Scientist: The target is a LytTr family transcriptional regulator from Lactobacillales: MEILPVKTAVRTELLRVSDLILVDVDGTSLILETTNGRLNTTDRLYKFREHLANPDFVQVSKHALININHLKSLENSFSGNMLAMLTNDVTTNVSRRYLSDLEKALGL

The starting binder is a nanobody, numbered sequentially along its chain: QVQLQESGGGLVQAGGSLRLSCAASGNSITDYEMGWYRQAPGKEREFVAGIIDRFTDYADSVKGRFTISRDNAKNTVYLQMNSLKPEDTAVYYCAAKELGSGREYWGQGTQVTVSS

The predicted pose of the binder on its target:
């Protein structure tokens, strides 16, 4: 079982990678939505993705990376993008540029 | 179910600005993707702007000129329209798409007319 150390403002959390649902950019920080709640860390999305180096994590927009093992459904957005419905009622936008990458990861 | 009421339309000179409002009642807008569409005479209704949580998206034709925003405390969505052009003339509709179900709700529309 893969463990990812996550430096927060107060401590280093040891996160099971299977518990990570969504990585989302918020300014200079990343918001990590997990099965056990939210963590914040100071990092760049592309560096976090490289360190994670896990094919189950797919970038779905310029600001978001999802764990496809937590993906429950895709539904249409007004813009013609898709919405990814994830576990724990987590949602994120899948932009048109990234949809083909998500489809590939899902074997579609 | 959510009910939507648009306001703020009118007649404006090219280069001018308008701010549209969409007041929602019945449910919180935080349960929806909110958006603006427009329909010009003889054309299909087209997407203008959308907002869900902190994410916004825009049609290419309005990027840099229009800004969608929302005020959760007032349960209201806004469309700030700047640098208006005659081709922006249309009826503007507010829309809400319920997360999960995908059910759509629409306002009655507000007319925006941009004169040259």
């Amino acid at each position: 079982m893969e463990i990812l150390p996550v430096k927060t403002a107060v401590r280093t959390e040891l996160l099971r990678v299977s518990d990570l649902i969504l990585v989302d950019v918020d300014g200079t920080s990343l918001i990590l939505e997990t099965t056990n709640g939210r963590l914040n860390t100071t990092d760049r999305l592309y560096k976090f993705r490289e360190h994670l180096a896990n094919p189950d994590f797919v970038q779905v927009s310029k600001h978001a990376l999802i764990n496809i093992n937590h993906l429950k459904s895709l539904e249409n957005s007004f813009s013609g993008n898709m919405l990814a419905m994830l576990t724990n009622d987590v949602t994120t936008n899948v932009s048109r540029r990234y949809l083909s990458d998500l489809e590939k990861a899902l074997g579609l | 179910q959510v009910q939507l009421q648009e306001s703020g339309g009118g007649l404006v000179q090219a280069g001018g600005s308008l701010r549209l409002s969409c007041a929602a009642s019945g449910n919180s807008i935080t349960d929806y993707e909110m958006g603006w569409y427009r329909q010009a005479p003889g054309k299909e209704r087209e997407f203008v702007a959308g907002i869900i949580d902190r994410f916004t998206d825009y049609a290419d034709s309005v990027k840099g000129r229009f800004t969608i925003s929302r005020d959760n405390a007032k349960n209201t969505v806004y469309l700030q329209m700047n640098s208006l052009k005659p081709e922006d003339t249309a009826v503007y509709y507010c829309a809400a798409k319920e997360l999960g179900s995908g059910r759509e709700y629409w306002g009655q529309g507000t007319q925006v007319t941009v004169s040259s």

Where is the site?

Colleague: Mostly on the target's strands: Leu22, Asp24, Ile31, Arg38, Glu75 through Phe78, Asn81, Leu83, Met85 and Thr91 through Asn93, plus Ser79 in a loop. Structures and binding changes alike are computed, not measured. The starting nanobody has no reliably predicted position on the target.

Scientist: What does the first trial, p.Ile52Val/p.Lys97Arg, do?

Colleague: It is predicted to stabilize the complex. Val52, in the binder's CDR2, rests against target Leu83. Arg97, in CDR3, forms a salt bridge with target Glu75, hydrogen-bonds to the Asn76 backbone and lies against Phe78. Either edit could be responsible. This becomes the parent sequence, the best so far, on which edits are made and judged.

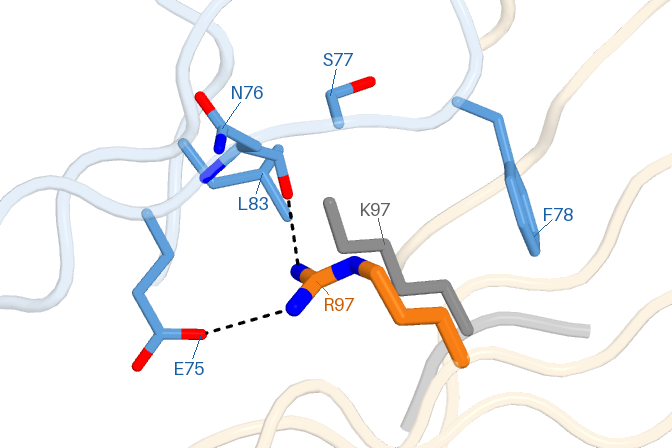
The p.Lys97Arg edit, old side chain gray and new one orange, with target Glu75, Asn76 and Phe78 in blue. Throughout, dashed lines are the polar contacts of just the one model drawn; the discussion ignores those that don't recur across predictions.

Scientist: And p.Glu33Asn, in CDR1?

Colleague: That is expected to hurt. The binder's Glu33 hydrogen-bonds to target Ser77 and the Phe78 backbone, and with Asn the pose becomes uncertain. A shorter, neutral amide may accept those bonds less well than a carboxylate. The parent sequence stays.

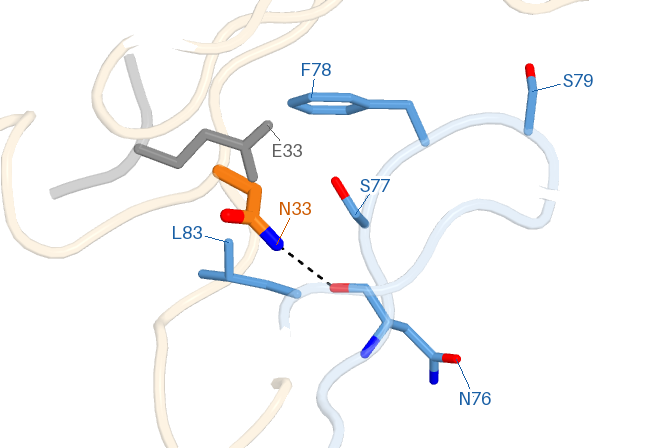
The p.Glu33Asn edit near target Ser77 and Phe78.

Scientist: What about p.Glu33Tyr/p.Arg54Pro/p.Arg97Met?

Colleague: It is predicted to be very damaging, and no dependable pose remains. The binder gives up the Glu33 carboxylate, the CDR2 salt bridge from Arg54 to target Asp24, and the one from Arg97 to target Glu75. The blame can't be divided among them.

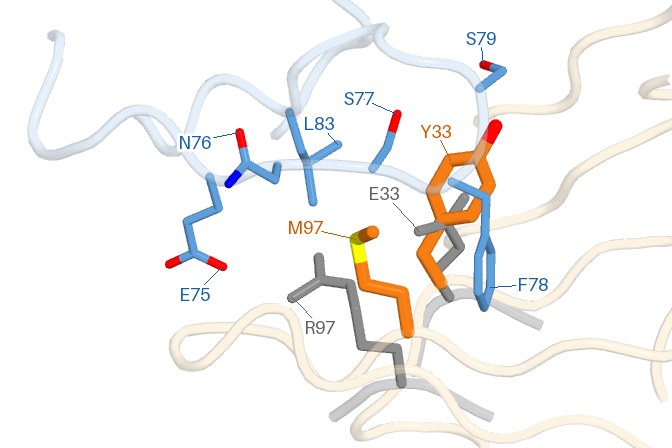
The p.Glu33Tyr and p.Arg97Met edits near target Glu75, Ser77 and Phe78.

Scientist: Suppose the only edit is p.Arg97Tyr.

Colleague: That is expected to reduce affinity sharply, and the model can't place the binder. Tyr could in principle stack on target Phe78, but it lacks the flexible, positively charged arm that reaches Glu75 and the Asn76 backbone. Ring packing seems a poor substitute.

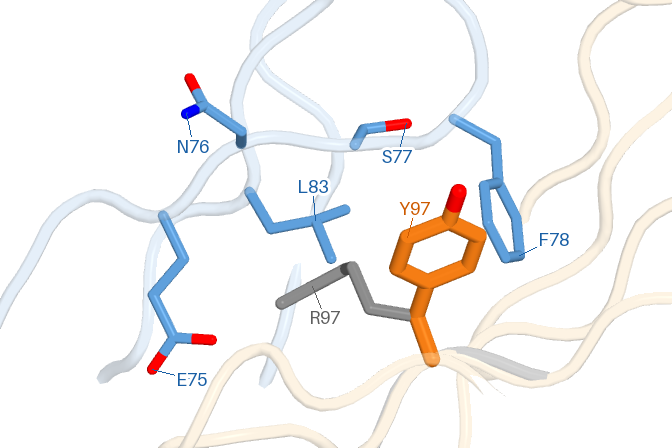
The p.Arg97Tyr edit, laid onto the parent's pose, near target Glu75, Asn76 and Phe78.

Scientist: How does p.Arg54Asp fare?

Colleague: It is far inferior by the score, with no settled pose. The binder's Arg54 sits close to the like charge of target Arg38, which an acid might suit. But it also pairs with target Asp24, and swapping that attraction for repulsion probably matters more.

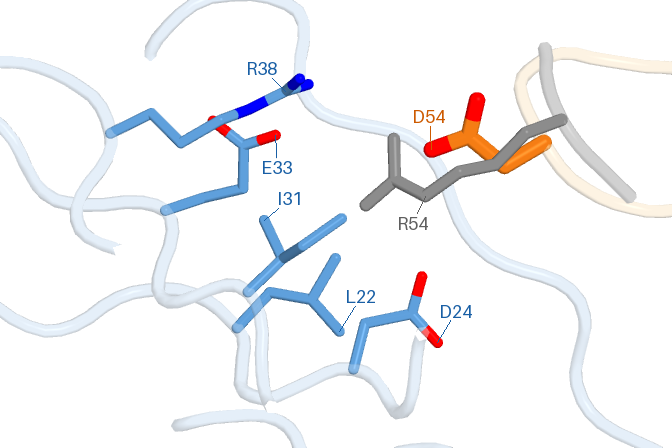
The p.Arg54Asp edit, laid onto the parent's pose, near target Asp24 and Arg38.

Scientist: Take p.Arg54Phe/p.Asp57His/p.Gly100Lys.

Colleague: The set is predicted to destabilize the complex greatly, leaving its arrangement unresolved. Phe54 can't make the salt bridge to target Asp24. His57 displaces a CDR2 Asp that hydrogen-bonds to target Ser79 and Asn81. Lys100 adds bulk where the CDR3 backbone bonds to target Glu75. Any of these could contribute.

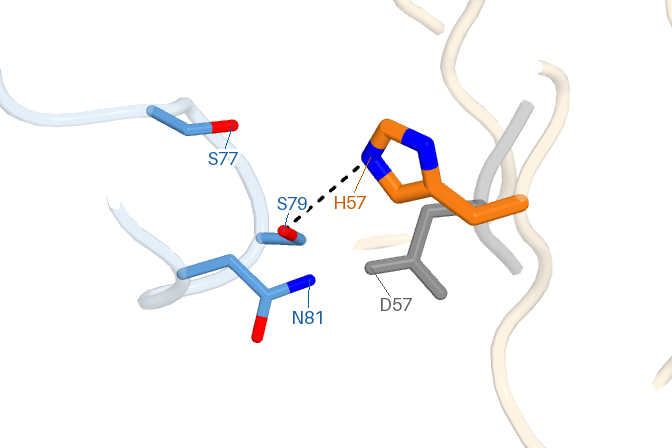
The p.Asp57His edit near target Ser79 and Asn81.

Scientist: What happens with p.Gly35Ala/p.Phe55Tyr?

Colleague: The pair is expected to help, and it joins the parent sequence. In CDR1, Gly35 only grazes target Phe78, whereas Ala's methyl group packs against it. In CDR2, Tyr55 keeps the ring's contacts with target Asp24, Thr92 and Asn93 and gains hydrogen bonds to Asp24 and Thr92. Both small additions plausibly improve the fit, though neither is tested alone.

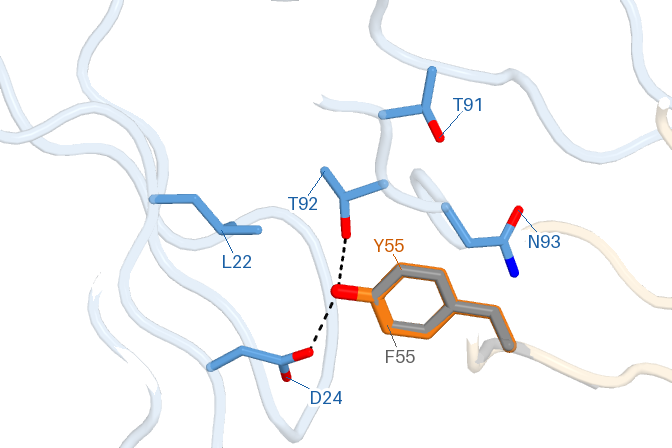
The p.Phe55Tyr edit near target Asp24, Thr92 and Asn93.

Scientist: And p.Glu33Arg/p.Arg54Glu?

Colleague: It is expected to hurt badly, and the pose is lost. In this parent, Arg54 forms salt bridges with target Asp24 and Asp26, bonds to the Val25 backbone and touches Ile31, so Glu would face an acidic patch. Arg33, meanwhile, offers donors where the binder had an acceptor for target Ser77 and the Phe78 backbone. Both charge reversals look mismatched.

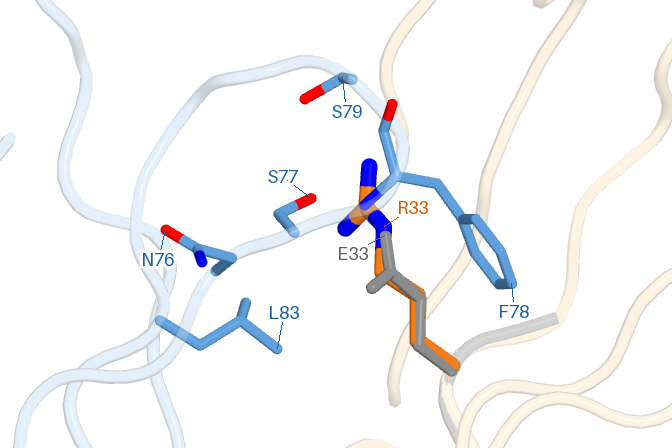
The p.Glu33Arg edit, laid onto the parent's pose, near target Ser77 and Phe78.

Scientist: What of p.Tyr55Ala/p.Ala96Val?

Colleague: Predicted affinity is greatly reduced, with no trustworthy placement. Ala55 has neither the ring nor the hydroxyl that engages target Asp24 and Thr92. The binder's Ala96, in CDR3, only brushes target Phe78, and a branched side chain might disturb the loop there.

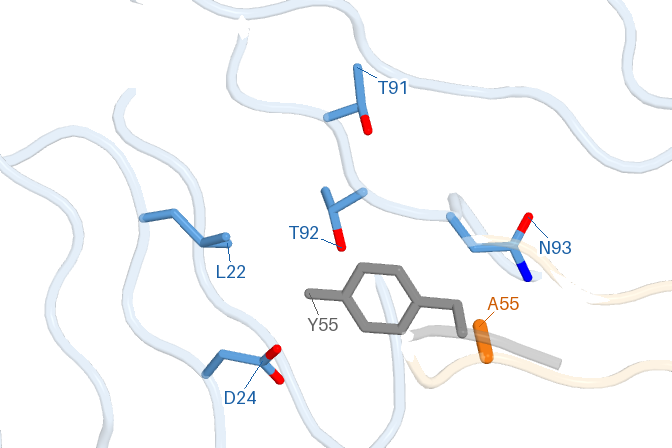
The p.Tyr55Ala edit near target Asp24, Thr92 and Asn93.

Scientist: At the same positions, p.Tyr55Asn/p.Ala96Tyr?

Colleague: This is far inferior by the score too, again without a clear pose. Asn55 can hydrogen-bond, but may be too short to reach target Asp24 and Thr92 as Tyr does. Tyr96 adds considerable bulk near target Phe78, so the cause remains ambiguous.

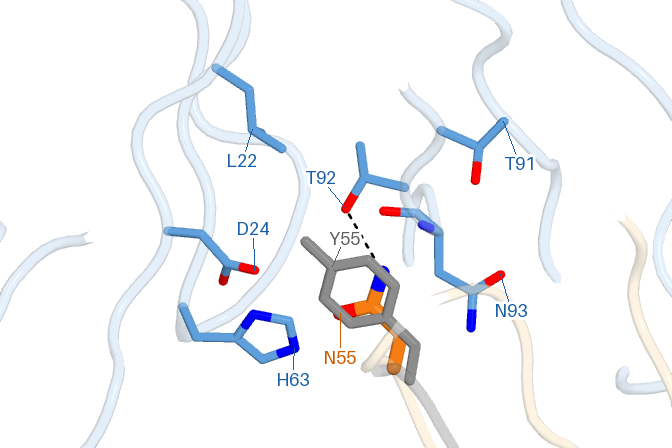
The p.Tyr55Asn edit near target Asp24, Thr92 and Asn93.

Scientist: How about p.Tyr55Thr/p.Arg97Trp?

Colleague: A large destabilization is predicted, and the binder's position is undefined. Thr55 keeps a hydroxyl but lacks the ring that extends it toward target Asp24 and Thr92. Trp97 replaces the Arg that bonds to the target's Asn76 backbone, and Tyr there already suggests that aromatics fit poorly.

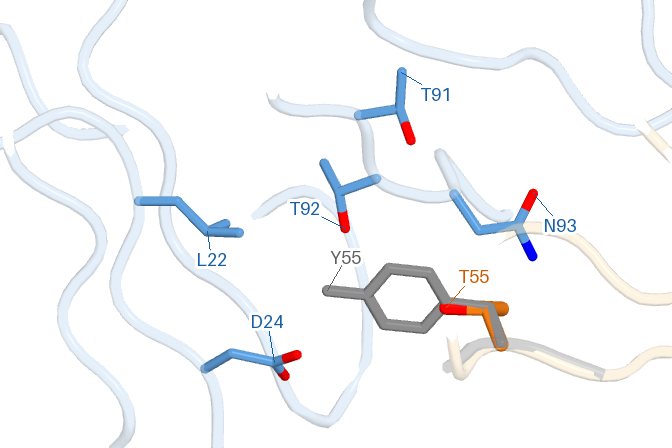
The p.Tyr55Thr edit, laid onto the parent's pose, near target Asp24 and Thr92.

Scientist: What comes of p.Glu33Asp/p.Asp53Val/p.Asp57Tyr?

Colleague: It is predicted to be advantageous, and all three edits carry forward. Asp33 loses the hydrogen bond to target Ser77 but keeps its packing and the bond to the Phe78 backbone. In CDR2, Val53 sits against target Thr91, which Asp hardly reaches. Tyr57 trades hydrogen bonds with target Ser79 and Asn81 for packing on Ser79 and Asn93. The added packing may outweigh the lost bonds. Since Asp33 is about the size of the Asn tried earlier, charge probably matters more than length there.

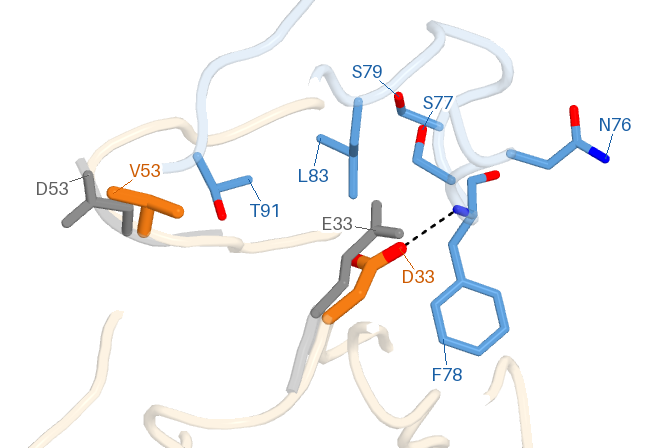
The p.Glu33Asp and p.Asp53Val edits near target Ser77, Phe78 and Thr91.

Scientist: Then p.Tyr57Gln/p.Arg97Tyr/p.Leu99Trp?

Colleague: That is expected to reduce affinity steeply, and no convincing pose emerges. Gln57 removes the ring lying on target Ser79 and Asn93. Trp99 enlarges a CDR3 residue that just skims target Glu75, Leu83 and Met85. Tyr97 is very damaging alone in an earlier parent, so it could account for the whole result.

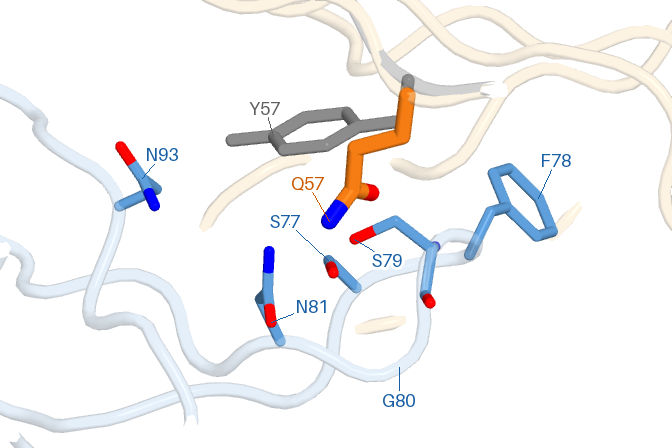
The p.Tyr57Gln edit, laid onto the parent's pose, near target Ser79 and Asn93.

Scientist: And p.Tyr57Val/p.Gly100Val?

Colleague: The prediction is severely damaging, with the binding position in doubt. Val57 offers less surface to target Ser79 and Asn93. Gly100 bonds to target Glu75 through its backbone, which may need a shape that Val resists. The two effects can't be separated.

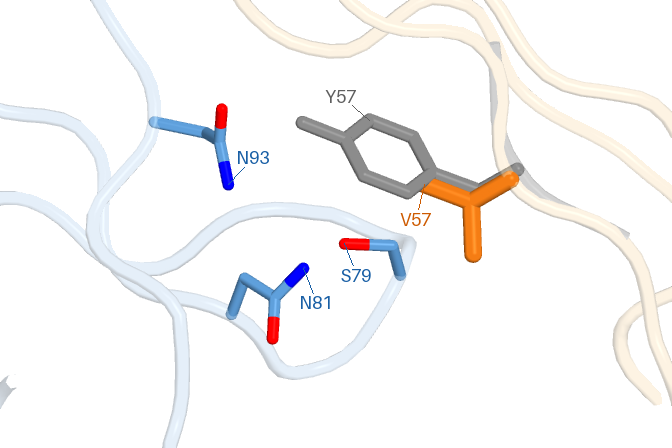
The p.Tyr57Val edit, laid onto the parent's pose, near target Ser79 and Asn93.

Scientist: What does p.Arg97Lys do in this parent?

Colleague: It is predicted to be tolerated, scoring about the same, and the parent keeps Arg. Lys bonds to the target's Asn76 backbone and lies on Phe78 just as Arg does, and neither shows a salt bridge to Glu75 here. A long, positive side chain seems sufficient. That hints at a role for Val52 in the first trial, although the surrounding sequence now differs.

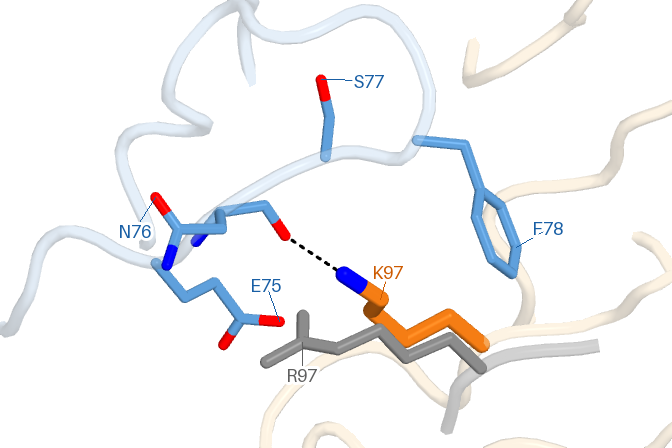
The p.Arg97Lys edit near target Glu75, Asn76 and Phe78.

Scientist: Consider p.Asp33Asn/p.Arg54Gln/p.Tyr55Phe.

Colleague: These edits are expected to hurt greatly, and the pose no longer holds. Shapes change little, but the binder loses the carboxylate facing the target's Phe78 backbone, the charge pairing with Asp24, and the hydroxyl bonding to Asp24 and Thr92. Shape alone appears insufficient, although Phe55 does support a pose in an earlier parent.

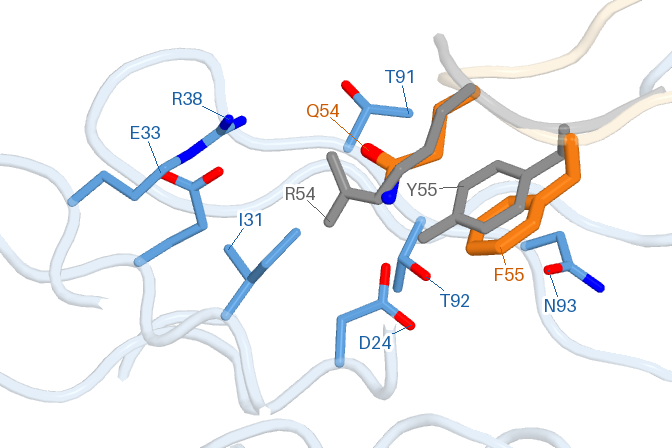
The p.Tyr55Phe and p.Arg54Gln edits, laid onto the parent's pose, near target Asp24, Arg38 and Thr92.

Scientist: What about p.Thr56Pro, in CDR2?

Colleague: It is far superior by the score and becomes the parent sequence. Neither Thr nor Pro touches the target consistently, so direct contact doesn't explain it. Elsewhere, the binder's Asp33 exchanges its bond to the target's Phe78 backbone for bonds to Ser77 and Asn81. Tyr55 gains packing on target Asp24, while Tyr57 leaves Ser79 and Asn93. Proline restricts the backbone, so it may hold CDR2 in a favorable shape.

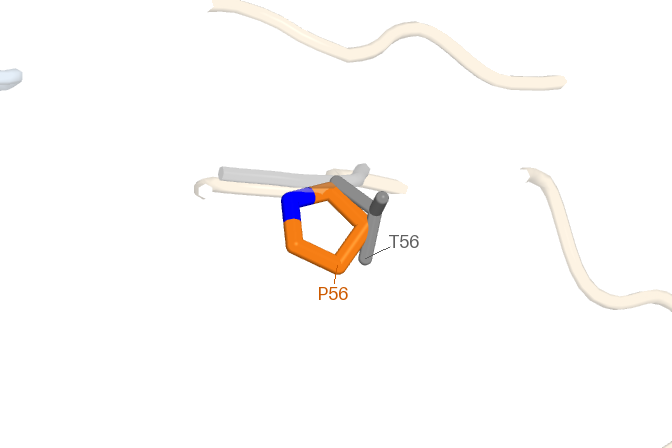
The p.Thr56Pro edit, with no target residue near enough to be drawn.

Scientist: Which design is best overall?

Colleague: That one, which is far superior to the start by the score and has a confidently predicted interface. It carries p.Glu33Asp/p.Gly35Ala/p.Ile52Val/p.Asp53Val/p.Phe55Tyr/p.Thr56Pro/p.Asp57Tyr/p.Lys97Arg.

Its sequence is: QVQLQESGGGLVQAGGSLRLSCAASGNSITDYDMAWYRQAPGKEREFVAGIVVRYPYYADSVKGRFTISRDNAKNTVYLQMNSLKPEDTAVYYCAARELGSGREYWGQGTQVTVSS

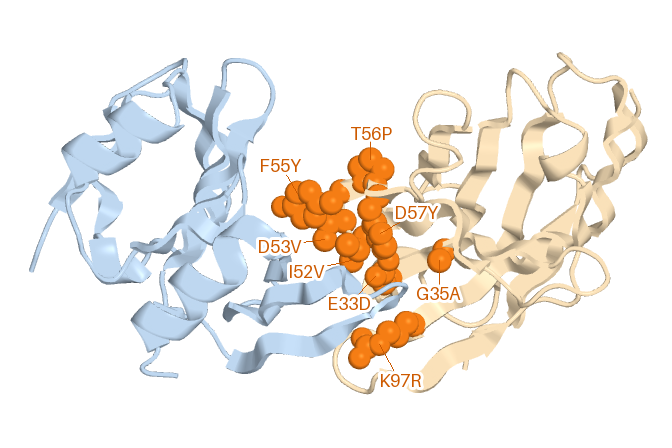
The final complex, target pale blue and binder pale orange, with side chains that differ from the start as orange spheres.

Scientist: So what does this target want from a binder?

Colleague: The predictions favor enclosing target Phe78, here with the binder's Asp33, Ala35, Tyr57, Ala95, Arg97 and Glu104 and framework Tyr37 and Phe47. Around that, they favor an acid at binder position 33 for target Ser77 and Asn81, Arg at 54 for Asp24, and Arg or Lys at 97 for the Asn76 backbone near Glu75. Pro at 56 appears to support the interface indirectly.

With support only from combined edits, they also favor Tyr at binder position 55 for target Asp24 and Thr92, Val at 52 and 53 for Leu83 and Thr91, and keeping Gly100, whose backbone bonds to Glu75.

They argue most directly against a neutral amide at binder position 33, an acid at 54 and Tyr at 97. Small side chains at 55 and larger ones at 96, 99 or 100 also look risky, though each is seen only alongside other edits.